Substitutions in a minibinder against a MobA-like protein

The target is a MobA-like NTP transferase domain-containing protein from Pseudonocardiaceae.

Target sequence: MPVEWDAVILAGGRGSRLGGVDKATVRVGDRTLLEHALDAVRGAGRVVVVGPEKDVPGVLWTREDPPGGGPAAGVAAGLRHVRADVVVVLAVDQPGVTSSTVERLLAAGAPAVLVDEGGRSQWLAGVWSTGVLRAALPDDPRGASMRSVLAPLAPALVAALPGEARDVDTPADLG

Starting binder sequence: SYLEETRQTLERIKALAAEAEGLPPARRREGREILRRAIRIYEAAKGASERDKAQMLLVINVLLRKQQEVAQ

The two are predicted to dock like this:
């Protein structure tokens, strides 16, 4: 039997460098950033999306309270709805992350993260033990860096394929 | 073994808690918050799988090292 896993997608960031729009709705190619992330996790049991709710069937919606607490607060909010012992955490910022990327992370085993060519870990493109991730998050996760939360877990490093780790943060990135 | 590391970790938590009581009030509050978090993770680890316990102990060790820096 394949390992059961759930997904948490962080979709709540505002694109200040994109004119303040809801980043999850920004299109790259023929799909929004959110649609790319949903496709990447299509093998998940539960999919929890952290951000302003949209009309997307089959996913669970939540928000950190108060909104805008940063990615660690978003992960904490999403984890409240996760049931599987393994969770994939993605942000919508990296549309090059696909279901093949997620399969490689899962094959490496929790904990694992994507690493770009420069050796930079992609802390919001990884797979974790749900119980361990809950323990690693601080009581007040607002403003905590994902690196400070996750680096102590010593995740396996999964080399990114070309384009997988590319962020969408500015209008030039949409090109 | 994970069991032996767990006992050693608890003993270190207790020793650092006693040290924190001797700090100035501002440092004492920070030290107690770090230790409270470490204790909560330790308690959560009791029901965890052996692999997850090992990972939780890594987190606890990072927190305990930070506590020692605050105590300086």
């Amino acid at each position: 039997m394949p390992v059961e896993w759930d997904a948490v997608i962080l979709a709540g960031g505002r694109g200040s460098r994109l004119g303040g729009v809801d980043k999850a709705t920004v299109r790259v190619g023929d799909r929004t950033l959110l649609e790319h992330a949903l496709d990447a996790v299509r093998g998940a049991g539960r999919v929890v999306v952290v951000g302003p709710e949209k009309d997307v069937p089959g996913v669970l919606w939540t928000r950190e309270d108060p909104p805008g607490g940063g990615p660690a607060a978003g992960v904490a909010a999403g984890l409240r709805h996760v049931r599987a012992d393994v969770v994939v955490v993605l942000a919508v910022d990296q549309p090059g992350v696909t279901s093949s990327t997620v399969e490689r992370l899962l094959a490496a085993g929790a904990p694992a993260v994507l690493v770009d060519e420069g050796g930079r870990s992609q802390w919001l493109a990884g797979v974790w033990s749900t119980g361990v991730l809950r323990a690693a998050l601080p009581d007040d996760p607002r403003g905590a860096s994902m690196r400070s939360v996750l680096a102590p877990l010593a995740p396996a490093l999964v080399a990114a394929l070309p384009g997988e780790a590319r962020d969408v943060d500015t209008p030039a990135d949409l090109g | 073994s994970y069991l032996e590391e767990t006992r050693q970790t608890l003993e270190r938590i207790k020793a650092l808690a006693a040290e924190a009581e001797g700090l100035p009030p501002a440092r004492r509050r920070e030290g107690r918050e770090i230790l409270r978090r470490a204790i909560r993770i330790y308690e959560a680890a009791k029901g965890a799988s052996e692999r997850d316990k090992a990972q939780m102990l890594l987190v606890i060790n990072v927190l305990l090292r930070k506590q020692q820096e605050v105590a300086q």

All structures and binding effects described here are predicted by computer rather than measured.

The starting binder is the first parent sequence, against which a mutant is compared. Its Asp52, in helix 3, hydrogen-bonds to target Ser129 and rests against Val132. Is D52S likely to improve, impair or maintain binding?

Result: It likely impairs binding greatly, and no reliable bound structure emerges. Serine may be too short to reach Ser129, or the negative charge may matter.

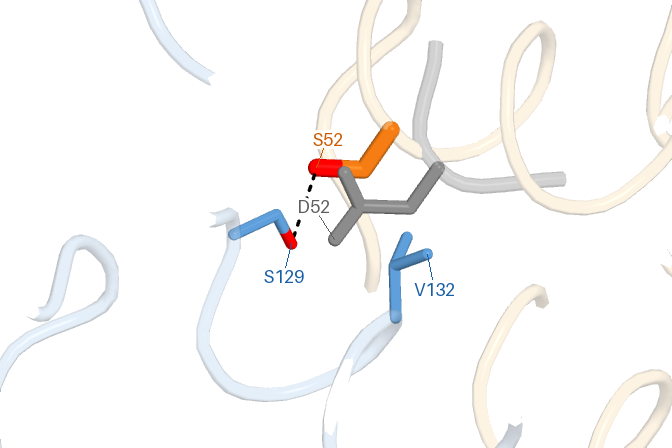
D52S beside target Ser129 and Val132, with the old side chain gray, the new one orange and target residues blue. The close-ups each come from a single predicted structure, whose polar contacts are dashed; a bond that most other predictions lack is treated as absent in the text.

Binder Arg37, in helix 2, hydrogen-bonds to the backbone of target Ala136 and lies against Pro138. Does R37Y outperform the parent sequence?

Result: No, it is predicted to do far worse, with no clear placement on the target. A rigid ring probably cannot reproduce arginine's flexible reach to the backbone.

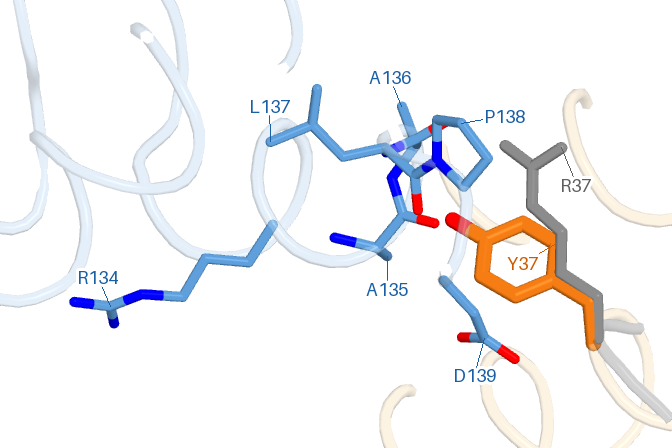
R37Y overlaid on the parent's pose, with target Arg134 through Asp139.

In binder helix 3, Asp52 contacts target Ser129 and Val132, while Leu58 only grazes Pro152. What does D52P/L58A do to the interaction?

Result: It loosens the predicted interaction sharply, leaving the binding position uncertain. Proline removes the hydrogen-bonding side chain and may distort the helix, though its effect cannot be separated from that of L58A.

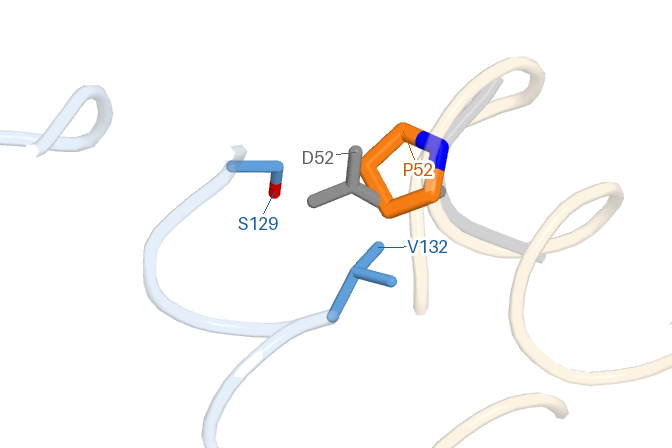
D52P overlaid on the parent's pose, with target Ser129 and Val132.

D52N puts an amide in place of the binder carboxylate that bonds to target Ser129. True or false: this mutant and the parent sequence bind about equally?

Result: False; predicted binding is far worse, with no convincing complex. Asparagine is close to aspartate in size, which suggests that the charge or the hydrogen-bonding pattern of the carboxylate matters.

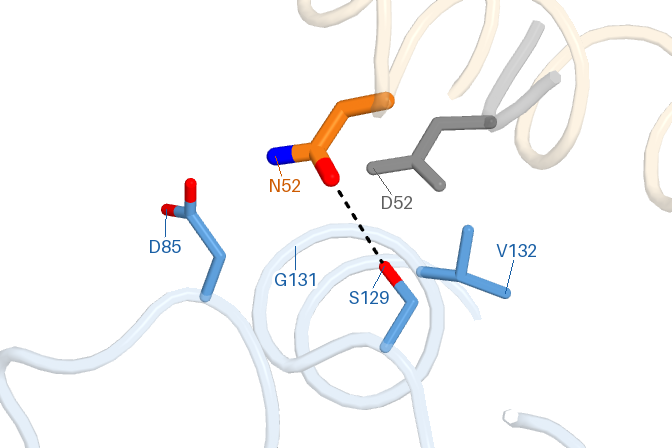
D52N with target Asp85, Ser129, Gly131 and Val132.

R37E/L58I changes the binder arginine that meets target Ala136 and Pro138, and the leucine that brushes Pro152. Should binding improve, suffer or hold?

Result: It likely suffers badly, and the binder cannot be placed with confidence. Glutamate cannot donate a hydrogen bond to a backbone carbonyl and may be repelled by target Asp139. Isoleucine's share is unknown.

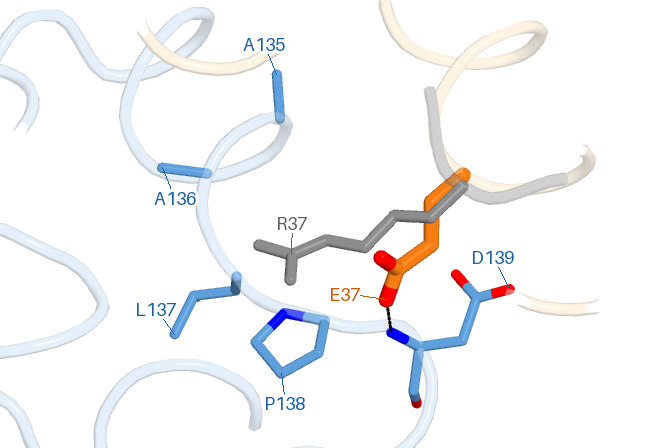
R37E with target Ala135 through Asp139.

Binder Met56, in helix 3, lies against target Val132 and Ala135, and Leu58 sits at the edge of Pro152. Is it correct that M56S/L58F outperforms the parent sequence?

Result: Incorrect; it is predicted to underperform by a wide margin and has no dependable bound arrangement. Serine may leave a nonpolar patch uncovered, phenylalanine may crowd its neighbors, or both.

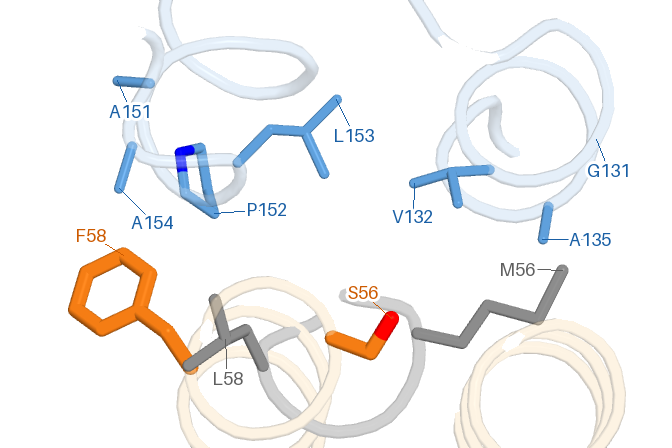
M56S/L58F with target Gly131, Val132, Ala135 and Ala151 through Ala154.

Binder Asp52 and Met56 both touch target Val132, and also reach Ser129 and Ala135 respectively. How does D52E/M56Q affect the interaction?

Result: It greatly loosens the modelled interaction, and the binder's orientation is unresolved. Glutamate keeps the charge but may overshoot Ser129, while glutamine brings polarity to a nonpolar contact. Either could be responsible.

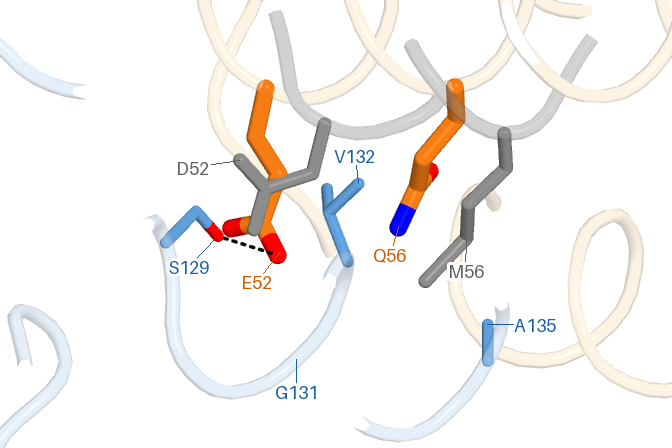
D52E/M56Q with target Ser129, Gly131, Val132 and Ala135.

Neither Glu33 in binder helix 2 nor Ala54 in helix 3 has a lasting target contact. True or false: E33Y/A54R binds about as well as the parent sequence?

Result: False; it is predicted to bind far better and replaces the starting binder as the parent sequence. Tyr33 lies against Asp139 in a target loop and hydrogen-bonds to its backbone. Binder Arg37 gains a bond to the target Ala135 backbone and Leu58 meets target Leu153, while binder Ile41 loses touch with Ala135. Arg54 makes no steady contact, so tyrosine seems the likelier cause, although this mutant alone cannot establish that.

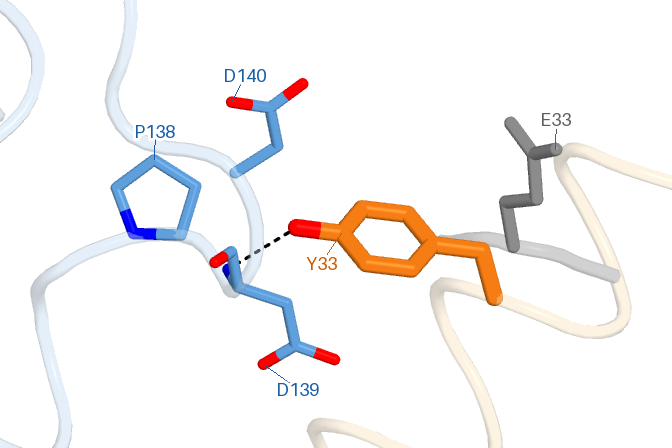
E33Y with target Pro138, Asp139 and Asp140.

In binder helix 2, Arg37 now bonds to the backbone of target Ala135 and Ala136 and touches Pro138, while Arg40 forms a salt bridge with Asp139. Will R37Y/R40P improve, impair or maintain binding?

Result: It likely impairs binding severely, yielding no trustworthy complex. R37Y is already unfavorable alone in the starting binder, and proline removes the bridging charge and may kink the helix.

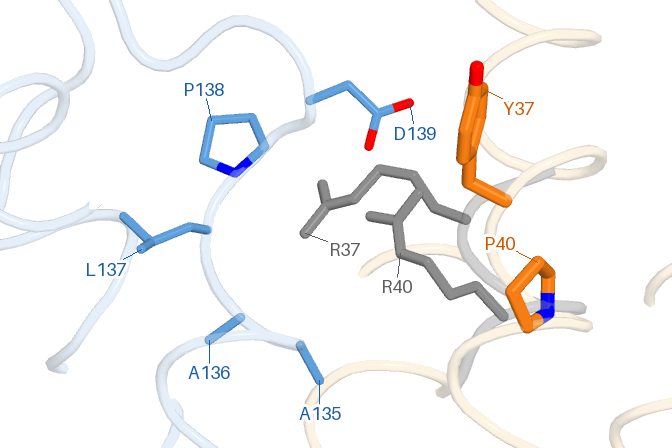
R37Y/R40P overlaid on the parent's pose, with target Ala135 through Asp139.

Pro25 and Ile39, both in binder helix 2, make no consistent contact with the target. Does P25E/I39K outperform the parent sequence?

Result: Yes, it is predicted to bind better, and both substitutions are carried forward. Neither new residue steadily touches the target, so their contacts do not explain the gain. A more stable helix or a more polar surface might contribute.

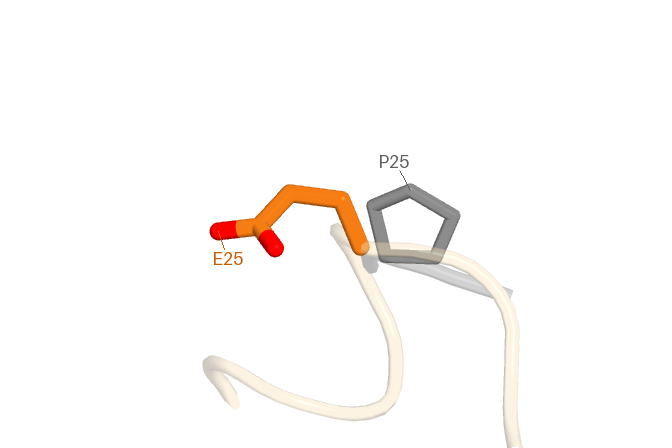
P25E, with no target residue close enough to draw.

Binder Arg37 bonds to the backbone of target Ala135 and Ala136, and in the current parent Arg51, in helix 3, bonds to the backbone of target Ala110. What does R37S/R51V do to the interaction?

Result: It loosens the computed interaction greatly, and the binder sits differently. Ser37 now touches target Val132, while Val51 has no stable partner. Losing the arginines' backbone bonds probably frees the binder to shift, though the substitutions cannot be judged separately.

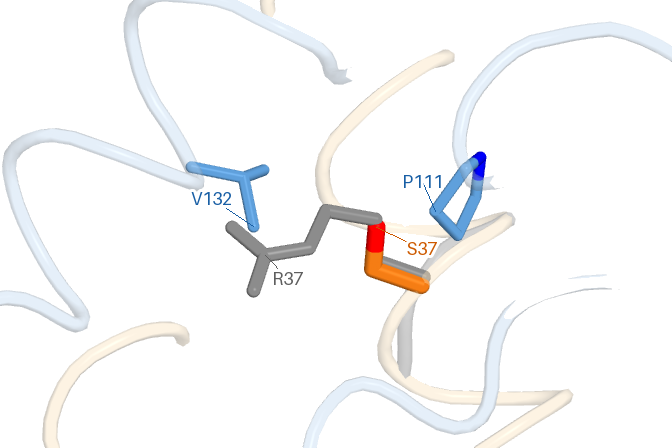
R37S with target Pro111 and Val132, the parent binder overlaid on the new pose.

R40V replaces the binder arginine that pairs with target Asp139. True or false: the mutant and the parent sequence bind about equally?

Result: False; the mutant is expected to bind far worse. Short, uncharged Val40 makes no persistent target contact, which points to the salt bridge as an important anchor.

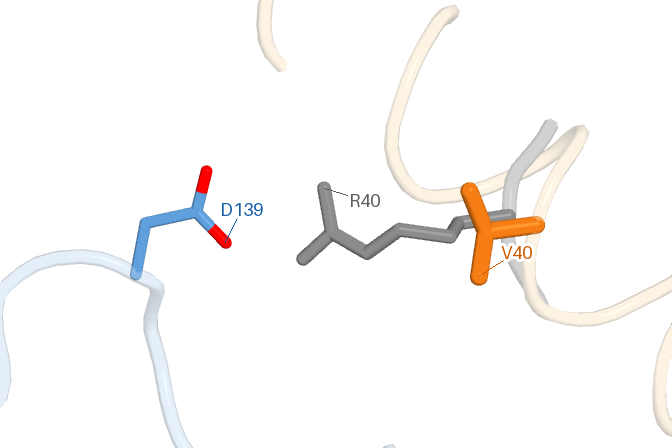
R40V with target Asp139.

Binder Tyr33 rests on target Asp139 and bonds to its backbone. Is Y33L likely to improve, impair or maintain binding?

Result: It likely impairs binding greatly. Leu33 has no steady hold on the target, and binder Arg37 loses its bond to Ala135 while gaining contact with Pro138. Since Arg54 is still present, this supports a major role for Tyr33, whose ring and hydroxyl apparently supply what nonpolar bulk alone cannot.

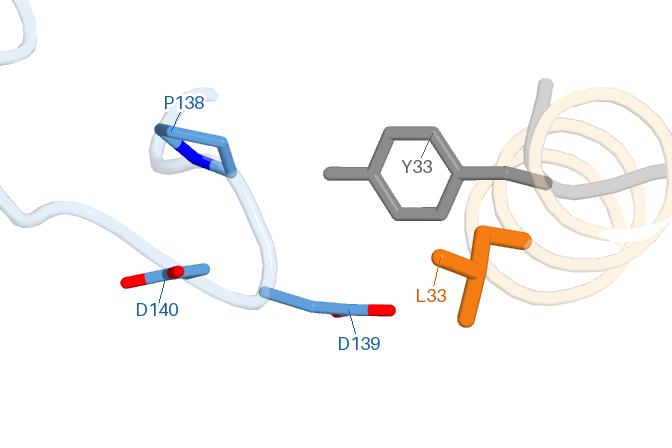
Y33L with target Pro138, Asp139 and Asp140.

In the current parent sequence, binder Met56 leans on target Val132. Is it correct that M56Y outperforms that parent?

Result: Correct; it is predicted to bind better and becomes the parent sequence. Tyr56 covers Gly131, Val132 and Ala135 on a target helix and hydrogen-bonds to the Gly131 backbone. The ring plausibly extends methionine's nonpolar contact while the hydroxyl adds a polar anchor.

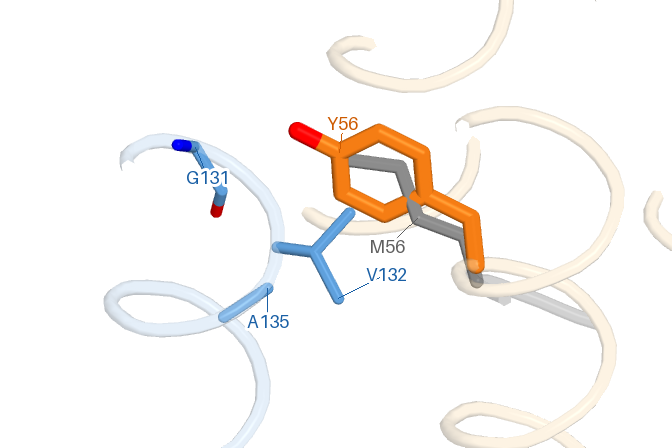
M56Y with target Gly131, Val132 and Ala135.

Binder Arg37 now bonds to the backbone of target Ala135, Ala136 and Leu137, and Asp52 still meets Ser129 and Val132. What does R37V/D52T do to the interaction?

Result: It loosens the predicted interaction drastically, with no well-defined bound position, so the parent sequence stands. Valine's side chain cannot form hydrogen bonds, threonine lacks the carboxylate, and both are beta-branched residues that tend to suit helices poorly. Any of these may contribute.

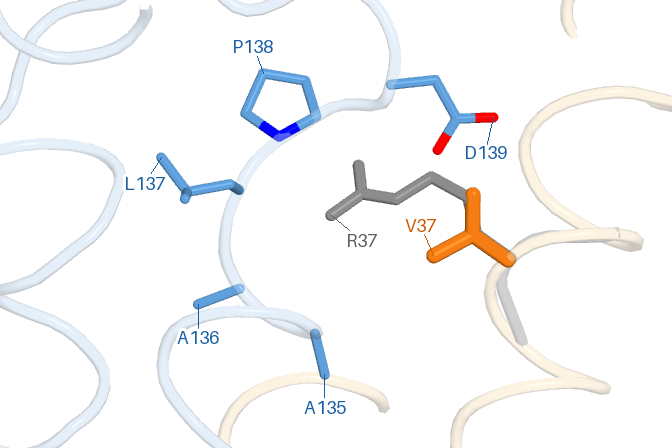
R37V overlaid on the parent's pose, with target Ala135 through Asp139.

The best design overall carries P25E/E33Y/I39K/A54R/M56Y. It is predicted to bind far better than the starting binder, and its interface is modelled with confidence.

Final sequence: SYLEETRQTLERIKALAAEAEGLPEARRREGRYILRRAKRIYEAAKGASERDKRQYLLVINVLLRKQQEVAQ

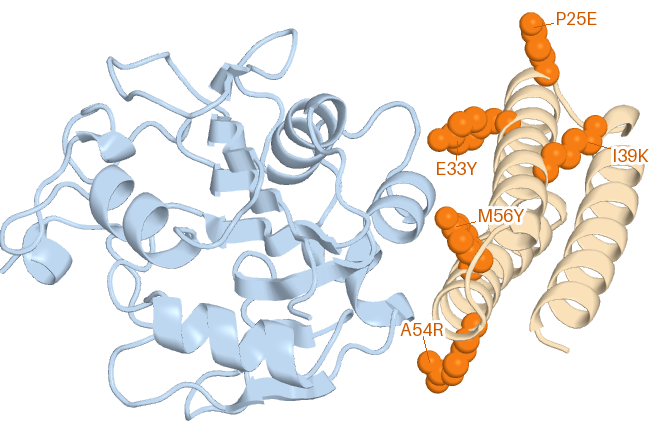
The final complex, with the target pale blue, the binder pale orange and side chains that differ from the start as orange spheres.

What does this target want from a binder? The predictions favor long side chains on binder helix 2 that can hydrogen-bond to the end of a target helix and the loop after it. These are tyrosine at 33 for the Asp139 backbone, arginine at 37 for the backbone of Ala135 through Leu137, and arginine at 40 for the charge of Asp139.

On binder helix 3, they favor aspartate at 52, facing Ser129 on a target strand, and tyrosine over methionine at 56, covering target Gly131, Val132 and Ala135. Binder Gln55 adds contact with target Pro111 and Val132, and nonpolar binder Leu58, Val59 and Val62 together cover target Ala136, Pro152 and Leu153, although no mutant isolates these supporting positions.

The predictions argue against leucine at 33, tyrosine at 37, valine at 40, and serine or even asparagine at 52. Every mutant that replaces Arg37 or Asp52 fares far worse. Proline within the contacting helices and serine or glutamine at 56 also look unfavorable, though they appear only alongside other substitutions.